Scientist: The target is a DUF4178 domain-containing protein from Pseudomonadota.
Target sequence: MQTEILDYDDFIKIYYRNADDVTCRILVLDKDNNIIQDELSEYNSDGKHIADVVFAPDHLTIIGMRQYTENGFEDYRKVNDKLILTQSQKTEWIEVDKKAKTSFYDTNGDLVYYDIFEKDDDCGMVIMGSFDKNDIQFFWDNSPNEVKLLQSYSDY
Starting minibinder, the first baseline: MIFRARLKPEGGDLEVGLRASADVDAEQGRAVLRQLALRYPGIFGHHDVDSPEVEIEPEDDDRVYILVRARSVSRRAADNNPEFQEFFRR

Computed backbone of the complex, before any changes:
């Protein structure tokens, strides 16, 4: 197992790489070397990323999980000993190989916002815009509160 | 205001180009990178999004281009959404 240590102003991240040279664990420490967070990444036998499991500092208590799906992911948080869906994401082609839509849904499965992507001439993925459930464009330095809330569920 | 974001892998790193109004600074560019990483863990999950390199280039009186580079912390990009990988494939 290989490690890479990144030292930031307020915390330290330790990335663990498995034999396939992919990150399988991220350990976050404060500057006193106390564990803040421990995240394990799960891969299937084909090397496909299938889940992230986030533990509390005790490395025993699950606080959250992300399950990757065929076209996106589902986020969960532990609430009263149950994993509760907090958000989900799905990507679909609008125009195959040219234009795609990624939609973000809340805990009830209701659409909150979506992004539109286009492929440029140099194989870049261009986010053309972000839109709320009413198709009103918003900008990322001024996102609606409901968008910010949904994004916060990805931040353990 | 940030109007466009262009994402492209470059030598294992992930380049994020932001077209923005001239009053947007490097810290706002880093904040947008972190926001995108929260939205797209399958793209950013193997990159250092906490200490990206940032360059700001003026485009005209009212616009800047902000290049935010997230360095790779893995040698292999994880692919959990093949449709996104099609955007990057030549």
């Amino acid at each position: 197992m290989q490690t890479e240590i990144l030292d930031y102003d307020d915390f330290i991240k330790i990335y663990y790489r498995n034999a396939d040279d992919v990150t399988c664990r991220i350990l976050v420490l404060d500057k006193d070397n106390n564990i803040i967070q421990d995240e394990l990444s799960e891969y299937n036998s084909d090397g496909k990323h299938i889940a992230d499991v986030v533990f509390a500092p005790d490395h025993l208590t699950i606080i959250g999980m992300r399950q990757y799906t065929e076209n996106g992911f589902e986020d969960y948080r532990k609430v009263n000993d149950k994993l509760i869906l907090t958000q989900s994401q799905k990507t679909e082609w609008i125009e195959v190989d040219k234009k795609a839509k990624t939609s973000f849904y809340d805990t009830n499965g209701d659409l909150v916002y979506y992004d539109i992507f286009e492929k440029d001439d140099d194989c870049g993925m261009v986010i053309m815009g972000s839109f709320d459930k009413n198709d009103i464009q918003f900008f990322w330095d001024n996102s609606p509160n409901e968008v910010k809330l949904l994004q916060s569920y990805s931040d353990y | 205001m940030i109007f466009r974001a262009r994402l492209k892998p470059e030598g294992g790193d992930l380049e994020v180009g932001l077209r923005a109004s001239a009053d947007v600074d490097a810290e706002q560019g880093r904040a947008v990178l972190r926001q995108l990483a929260l939205r797209y863990p399958g793209i950013f999950g193997h990159h250092d999004v906490d200490s990206p390199e940032v360059e700001i280039e003026p485009e005209d009186d009212d616009r800047v281009y902000i290049l935010v580079r997230a360095r790779s912390v893995s040698r292999r990009a994880a692919d959990n959404n093949p449709e996104f990988q099609e955007f990057f494939r030549r």
Every structure and binding outcome discussed here is a model's prediction, not a laboratory measurement.

The first variant carries Arg4Ser in a loop, Arg6Ile in the first strand, Arg75Gln in the third helix and Arg89Leu in the loop at the C-terminal end. How does it compare with the baseline?

Colleague: The calculation is indifferent: it ranks about level, so the baseline stays. Arg4 loses its side-chain hydrogen bond to the backbone of target Met128, and Arg6 its salt bridges with target Asp120 and Asp122, though Ile6 still touches Val126. Arg75 gives up a salt bridge with target Asp21. Binder Lys8 and His46 pick up small contacts nearby, which may offset part of the loss.

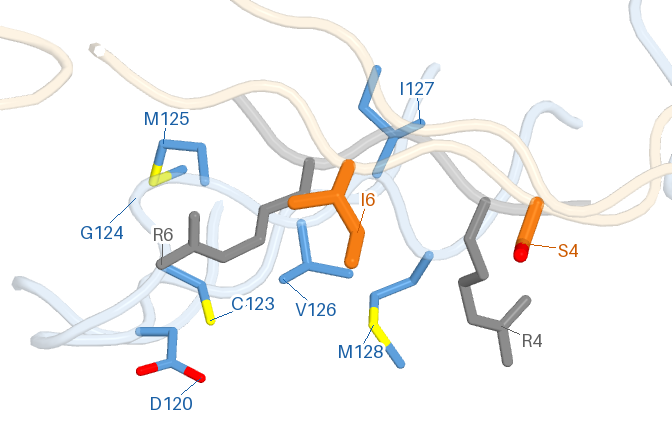
Arg6Ile and Arg4Ser in close-up, with the old side chains gray, the new ones orange and target residues blue, including Asp120, Val126 and Met128. These views use one predicted model apiece and draw its polar contacts as dashes; the text follows the consensus of the predictions, so the two can differ.

Scientist: Next, Asp48Arg in a loop, with Arg75Val in the third helix.

Colleague: That pair is strongly disfavored by the calculation, and the baseline stays. Asp48 had rested against target Leu6 and Tyr8, with a hydrogen bond to Tyr8, while Arg75 paired with target Asp21. The model finds no dependable placement for the variant, so there are no new contacts to read. Valine cannot replace the charge pairing at 75, but the two mutations can't be separated.

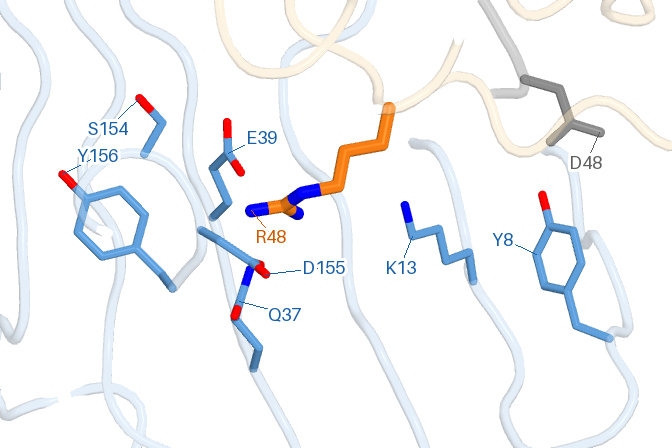
Asp48Arg in close-up, the variant laid onto the earlier design's pose, with target Tyr8 and Lys13 among the residues drawn.

Scientist: What about Asp50Arg in the same loop region, together with Phe87Tyr in the last helix?

Colleague: Strongly disfavored again; no change of baseline. Asp50 had made a salt bridge with target Lys13. Arg50 still touches Tyr8 and Phe11, but the salt bridge is gone, probably because two positive charges repel. Tyr87 gains a hydrogen bond to target Asp97 and keeps Trp93 and Met125, yet loses Ala100, Phe117 and Lys119. The whole pose shifts, so the blame can't be divided.

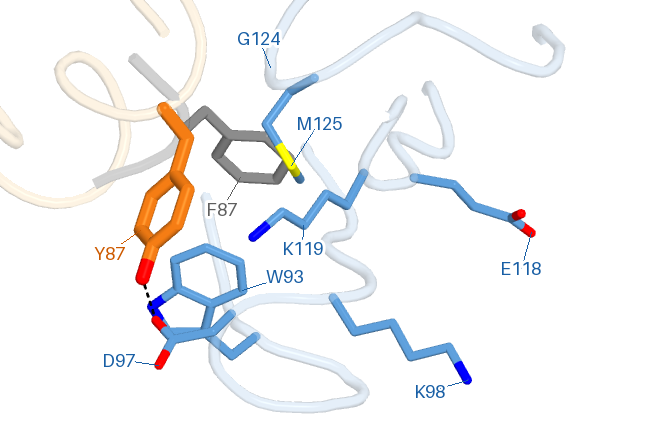
Phe87Tyr in close-up, with target Trp93, Asp97 and Met125 among the residues drawn.

Scientist: Then a four-part variant: Gln35Arg in the first helix, His46Arg in a loop, Asn80Glu in the third helix and Phe87Arg in the last.

Colleague: The calculation disfavors it by a wide margin, and the baseline is kept. Phe87 had lain against target Trp93, Ala100, Phe117, Lys119 and Met125; Arg87 only grazes Thr91 and Met125. A charged side chain likely suits that mostly nonpolar patch poorly. Elsewhere, Arg35 loses target Gln151, and Arg46 trades Thr23 for a hydrogen bond to Tyr43. Phe87Arg is a suspect, not a proven cause.

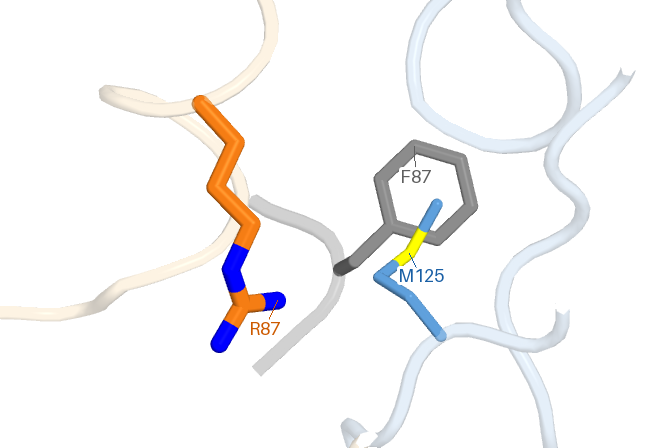
Phe87Arg in close-up, the old binder laid onto the new pose, with target Met125 drawn.

Scientist: Leu7Ile in the first strand, with Arg76Leu in the third helix?

Colleague: Neither favored nor disfavored: the two designs rank about equally, and the baseline stays. Residue 7 keeps its backbone-to-backbone hydrogen bond with target Met125, although Ile7 loses side-chain contact with Met125 and Ile127. Leu76 swaps target Val22 for Asp21. Isoleucine and leucine are similar in size and greasiness, which fits so small an effect.

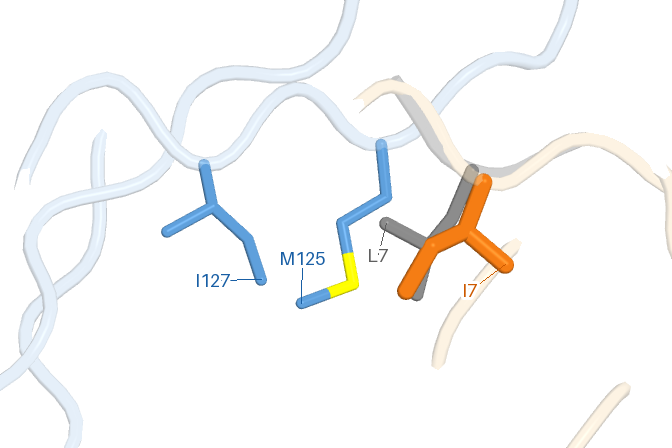
Leu7Ile in close-up, with target Met125 and Ile127 drawn.

Scientist: Now Tyr40Gln, in the loop after the first helix, alongside Phe87Tyr once more.

Colleague: This one is heavily disfavored, leaving the baseline as it was. Tyr40 had contacted target Thr102, Phe104 and Phe117 and hydrogen-bonded to Asp115; Gln40 keeps only Phe117. Losing the aromatic ring probably costs contact with that patch. Tyr87 holds on to Trp93 and Met125 but not Ala100, Phe117 or Lys119. Both of the variants with Tyr87 fare badly, each with a partner mutation that could share the fault.

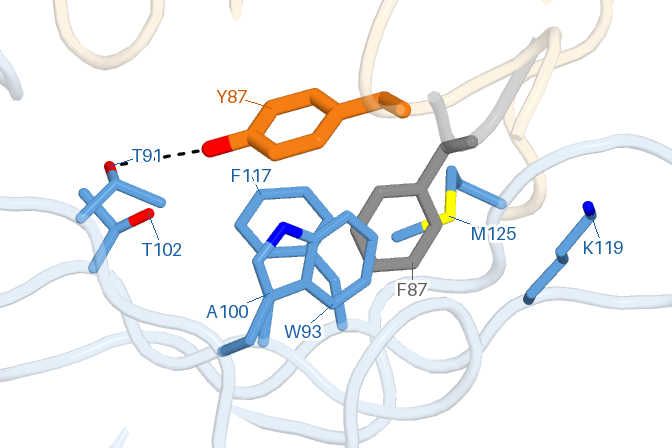
Phe87Tyr in close-up, with target Trp93, Phe117 and Met125 among the residues drawn.

Scientist: Position 87 again, as Phe87Val, joined by Ala5Pro in a loop, Leu7Ile in the first strand and Ala77Ser in the third helix.

Colleague: The calculation favors this variant, so all four mutations carry forward into a new baseline. The contacts don't explain the gain. Pro5 keeps the contacts Ala5 had with target Ile127 and Trp140, Ile7 keeps its backbone pairing with Met125, and Ser77 touches nothing steadily. Val87 even loses the steady contacts of Phe87, while Tyr40 moves from Phe117 to Met125. No single mutation can claim the credit.

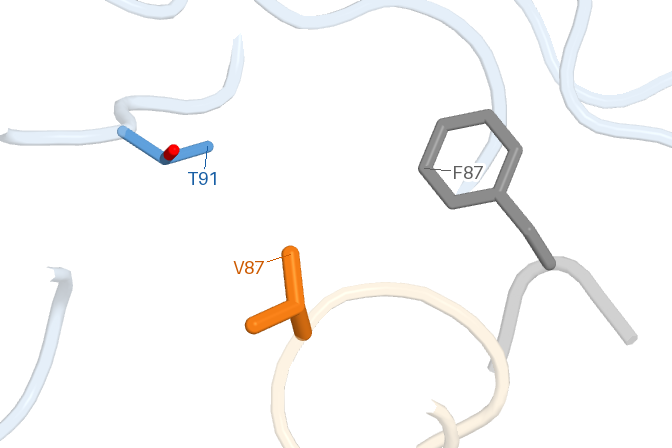
Phe87Val in close-up, the old binder laid onto the new pose, with target Thr91 drawn.

Scientist: From that baseline, Ile7Leu returns strand residue 7 to its original identity, and Lys8Arg changes its neighbor.

Colleague: It is disfavored, though less severely than the worst variants, and the baseline holds. Leu7 keeps its backbone pairing and side-chain contact with target Met125. Arg8 retains the salt bridge with target Asp122, as expected from its positive charge. Some contacts fade around them, including Arg4 with Val126 and Pro5 with Ile127, but nothing shows which mutation is responsible.

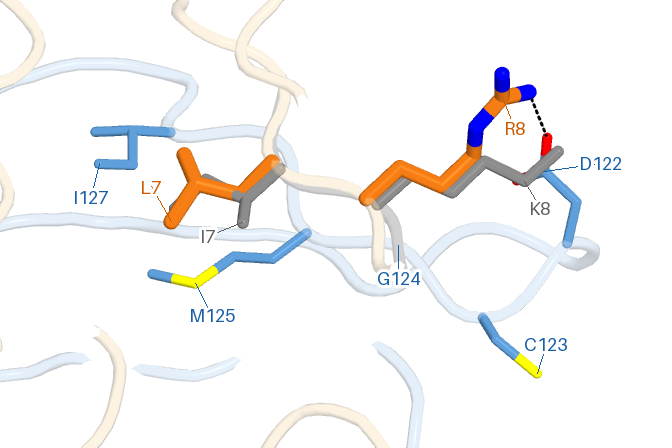
Ile7Leu and Lys8Arg in close-up, with target Asp122, Met125 and Ile127 among the residues drawn.

Scientist: Two loop positions receive tyrosine next: Pro5Tyr and Val73Tyr.

Colleague: Strongly disfavored, so Pro5 and Val73 remain. Locally, little looks wrong: Tyr5 keeps its contacts with target Ile127 and Trp140, and Tyr73 touches Leu6, Tyr15 and Arg17, though Val73's backbone hydrogen bond to Arg17 goes. The clearer loss is at binder Ile2, which lets go of target Trp140 and Asp141. Perhaps the added bulk disturbs the fit.

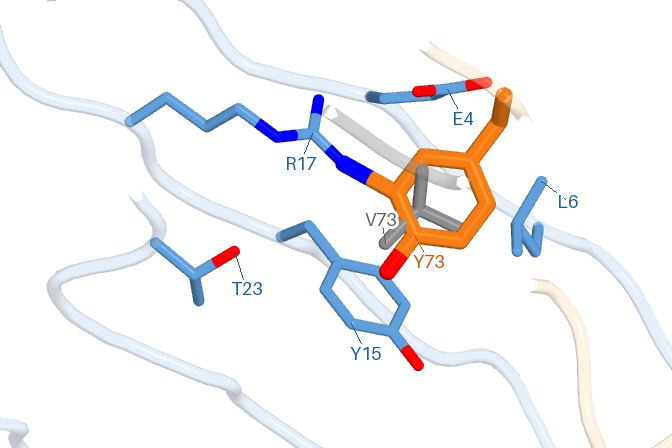
Val73Tyr in close-up, with target Leu6, Tyr15 and Arg17 among the residues drawn.

Scientist: Lys8Ile in the first strand, Gln35Phe and Leu38His in the first helix, and Val87Phe, which restores the original residue in the last helix?

Colleague: The calculation disfavors that combination by a large margin; the baseline is unchanged. Phe87 regains target Trp93, Ala100, Phe117, Lys119 and Met125, so those contacts alone don't rescue the design. Ile8 cannot form Lys8's salt bridge with target Asp122. Phe35 still touches Trp140 but loses the hydrogen bond to its backbone, and His38 loses Ser154. Any of these may contribute.

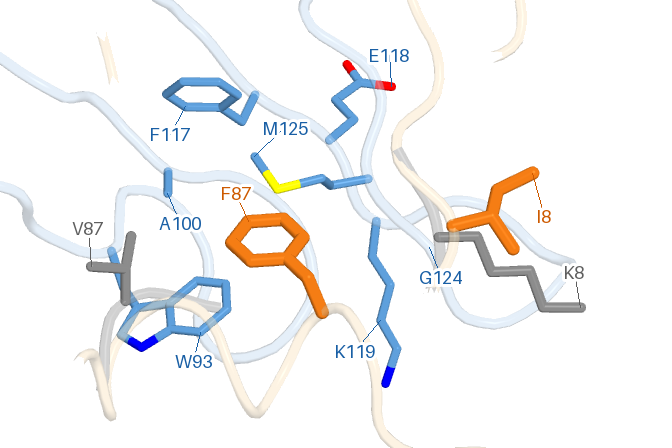
Val87Phe and Lys8Ile in close-up, the old binder laid onto the new pose, with target Trp93, Phe117 and Met125 among the residues drawn.

Scientist: Lys8 reverses its charge in the next variant, Lys8Glu, paired with Asp50Tyr in the loop.

Colleague: Also strongly disfavored, and the baseline stays. The model offers no trustworthy pose for the pair. In the baseline, Lys8 pairs with target Asp122 and Asp50 with target Lys13. Glu8 would put negative beside negative, and Tyr50 has no charge to offer Lys13, so losing both attractions is a reasonable inference for the drop.

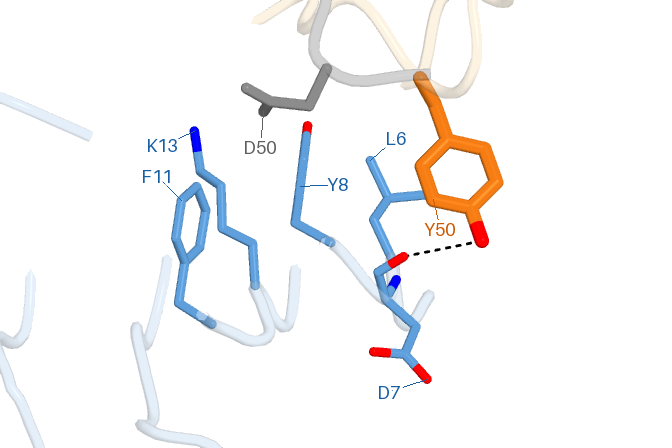
Asp50Tyr in close-up, with target Tyr8, Phe11 and Lys13 among the residues drawn.

Scientist: Arg4Glu in the loop before the first strand, and Glu86Leu in the last helix?

Colleague: Favored by the calculation: both mutations carry forward, and this becomes the baseline. Glu86 had no steady target contact, whereas Leu86 rests against target Thr91 and Trp93. A nonpolar side chain likely suits Trp93 better than a charged one. Glu4 keeps Met128 but loses Val126. Ser77 also gains a hydrogen bond to target Thr23. The pair shares the credit, since neither mutation is tested alone.

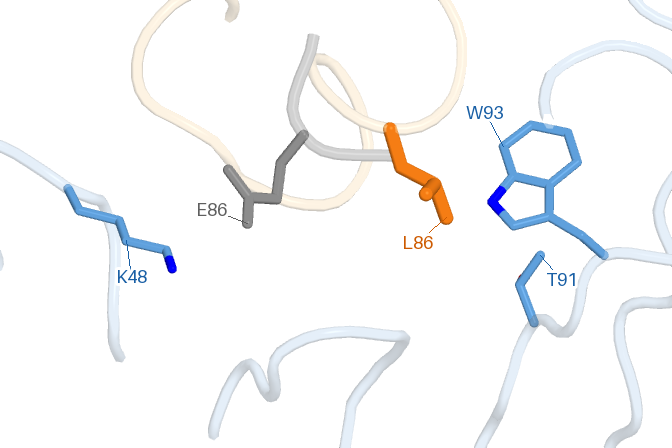
Glu86Leu in close-up, with target Lys48, Thr91 and Trp93 drawn.

Scientist: Another foursome: Ile2Arg near the N-terminus, Arg39Tyr at the end of the first helix, Tyr40Ala just after it, and Val73Asp in a loop.

Colleague: Severely disfavored; none of it is kept. With no reliable pose, only the lost starting points can be described. Ile2 touches target Trp140 and Asp141, Arg39 forms a salt bridge with Asp115, and Tyr40 contacts Thr102, Phe104 and Met125. The variant removes a greasy side chain, a charge pairing and an aromatic ring at once, which plausibly hurts, but their shares are unknown.

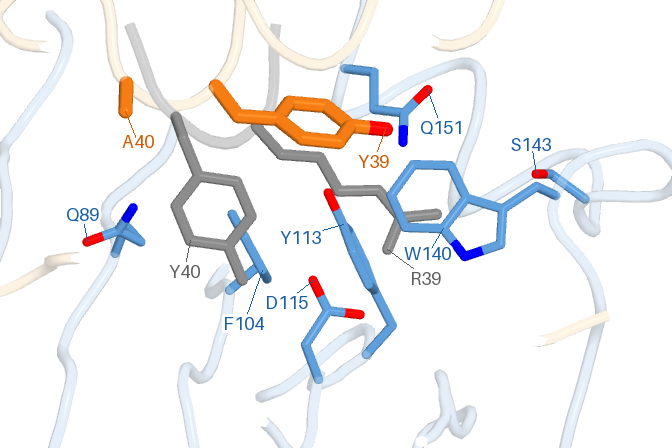
Arg39Tyr and Tyr40Ala in close-up, the variant laid onto the earlier design's pose, with target Phe104, Asp115 and Trp140 among the residues drawn.

Scientist: Gly45Arg in the second helix, with Ser74Asn in a loop?

Colleague: The calculation sees no real difference, so the baseline stays. That is notable, because Arg45 gains salt bridges with target Glu39 and Asp52, a hydrogen bond to Ser41, and contact with Ile26 and His49. Asn74 keeps Ser74's hydrogen bond to the backbone of Asp21 and adds Arg17. More contacts, evidently, need not mean a better prediction.

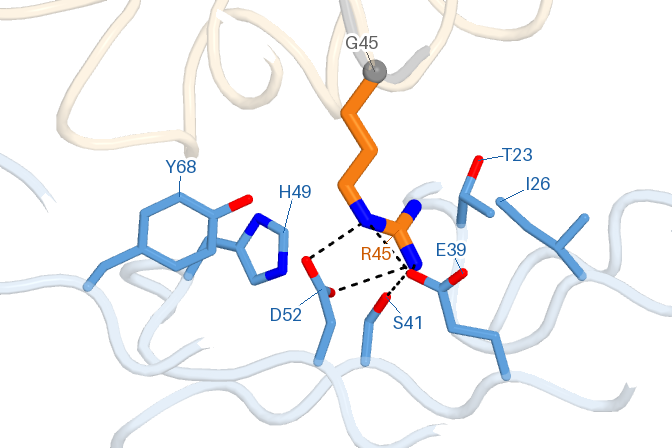
Gly45Arg in close-up, with target Glu39, Ser41 and Asp52 among the residues drawn.

Scientist: Larger rings now: Leu36Phe in the first helix and Phe88Trp in the last.

Colleague: Strongly disfavored, with no change to the baseline. Phe36 still touches target Trp140, but Trp88 loses the contacts Phe88 made with Gly124 and Met125. Ile2 also loses Trp140. The larger rings may simply not fit, though the pair doesn't reveal which one matters.

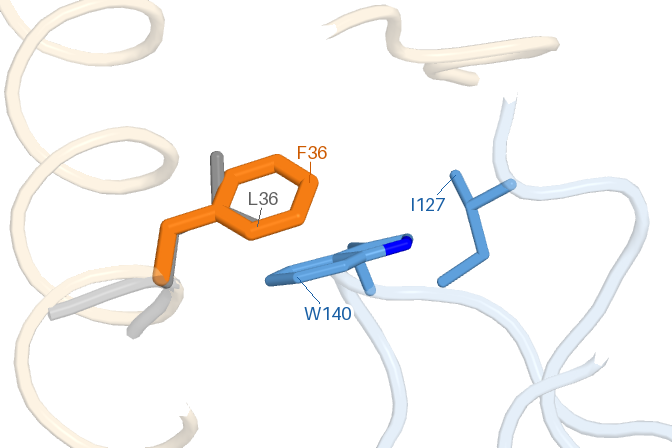
Leu36Phe in close-up, with target Ile127 and Trp140 drawn.

Scientist: Ser74Asn returns, this time with Asn80Arg in the third helix.

Colleague: About level with the baseline, which therefore stays. Arg80 keeps target Tyr43, Gly47 and the backbone pairing with His49, and adds Val22. Asn74 adds Arg17 and a hydrogen bond to Thr23. Against that, Ile2 loses backbone hydrogen bonds to Trp140 and Asp141, so gains and losses may roughly cancel.

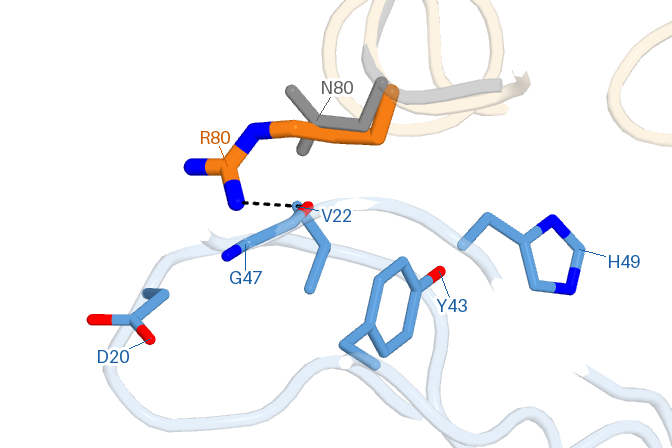
Asn80Arg in close-up, with target Val22, Tyr43 and His49 among the residues drawn.

Scientist: And Asn80Arg with His46Phe, in the loop after the second helix?

Colleague: Strongly disfavored; His46 and Asn80 stay. The pose shifts, Phe46 loses target Thr23, and Arg80 has no steady contact. Since Asn80Arg ranks level beside Ser74Asn, His46Phe is the likelier problem, but a bad interaction between the two mutations remains possible.

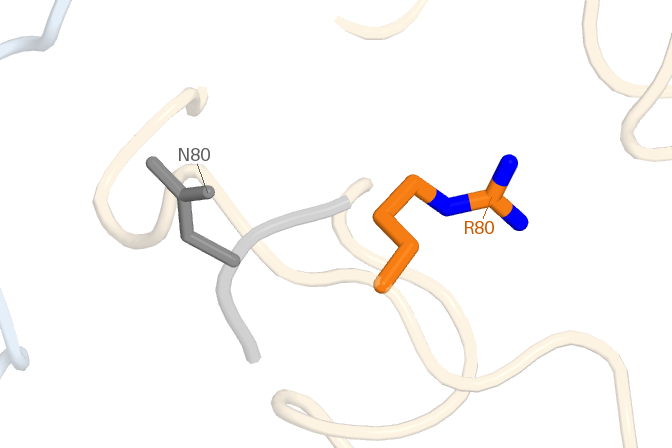
Asn80Arg in close-up, the old binder laid onto the new pose, with no target residue close enough to be drawn.

Scientist: Which design ends up best?

Colleague: The baseline set by Arg4Glu and Glu86Leu, which also carries Ala5Pro, Leu7Ile, Ala77Ser and Phe87Val. The calculation favors it over the starting design by a large margin.
Final binder: MIFEPRIKPEGGDLEVGLRASADVDAEQGRAVLRQLALRYPGIFGHHDVDSPEVEIEPEDDDRVYILVRARSVSRRSADNNPEFQLVFRR

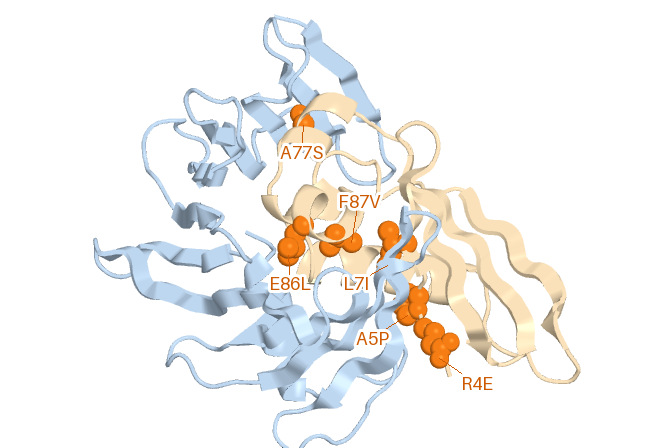
The whole final complex, with the target pale blue, the binder pale orange and the side chains that differ from the start shown as orange spheres.

Scientist: So what does this target want from a binder?

Colleague: The predictions favor charge matching at the edges. Asp50 faces target Lys13, and Arg39 faces Asp115; every variant replacing either one loses, always with other mutations present. Lys8 is worth keeping too: arginine, isoleucine and glutamate all appear in losing variants, although its pairing with Asp122 is not steady in the final model.

Between those edges, the predictions favor nonpolar and aromatic side chains: Ile2 and Leu36 against target Trp140, Tyr40 against Thr102, Phe104 and Met125, Leu86 against Trp93, and Phe88 against Met125. Position 87 seems to want a nonpolar residue. Valine sits in the best design and phenylalanine in the start, while tyrosine and arginine appear only in losing variants. At position 7, the backbone pairing with Met125 survives either leucine or isoleucine.

Some positions look forgiving. Arginine, serine and glutamate all occur at position 4 without a clear penalty, and Gly45Arg and Ser74Asn change little. What the predictions advise against is reversing a matched charge, placing charge in the greasy patch, or adding bulk where the fit is already close. Because the mutations came in groups, each of these lessons is a lead to test singly.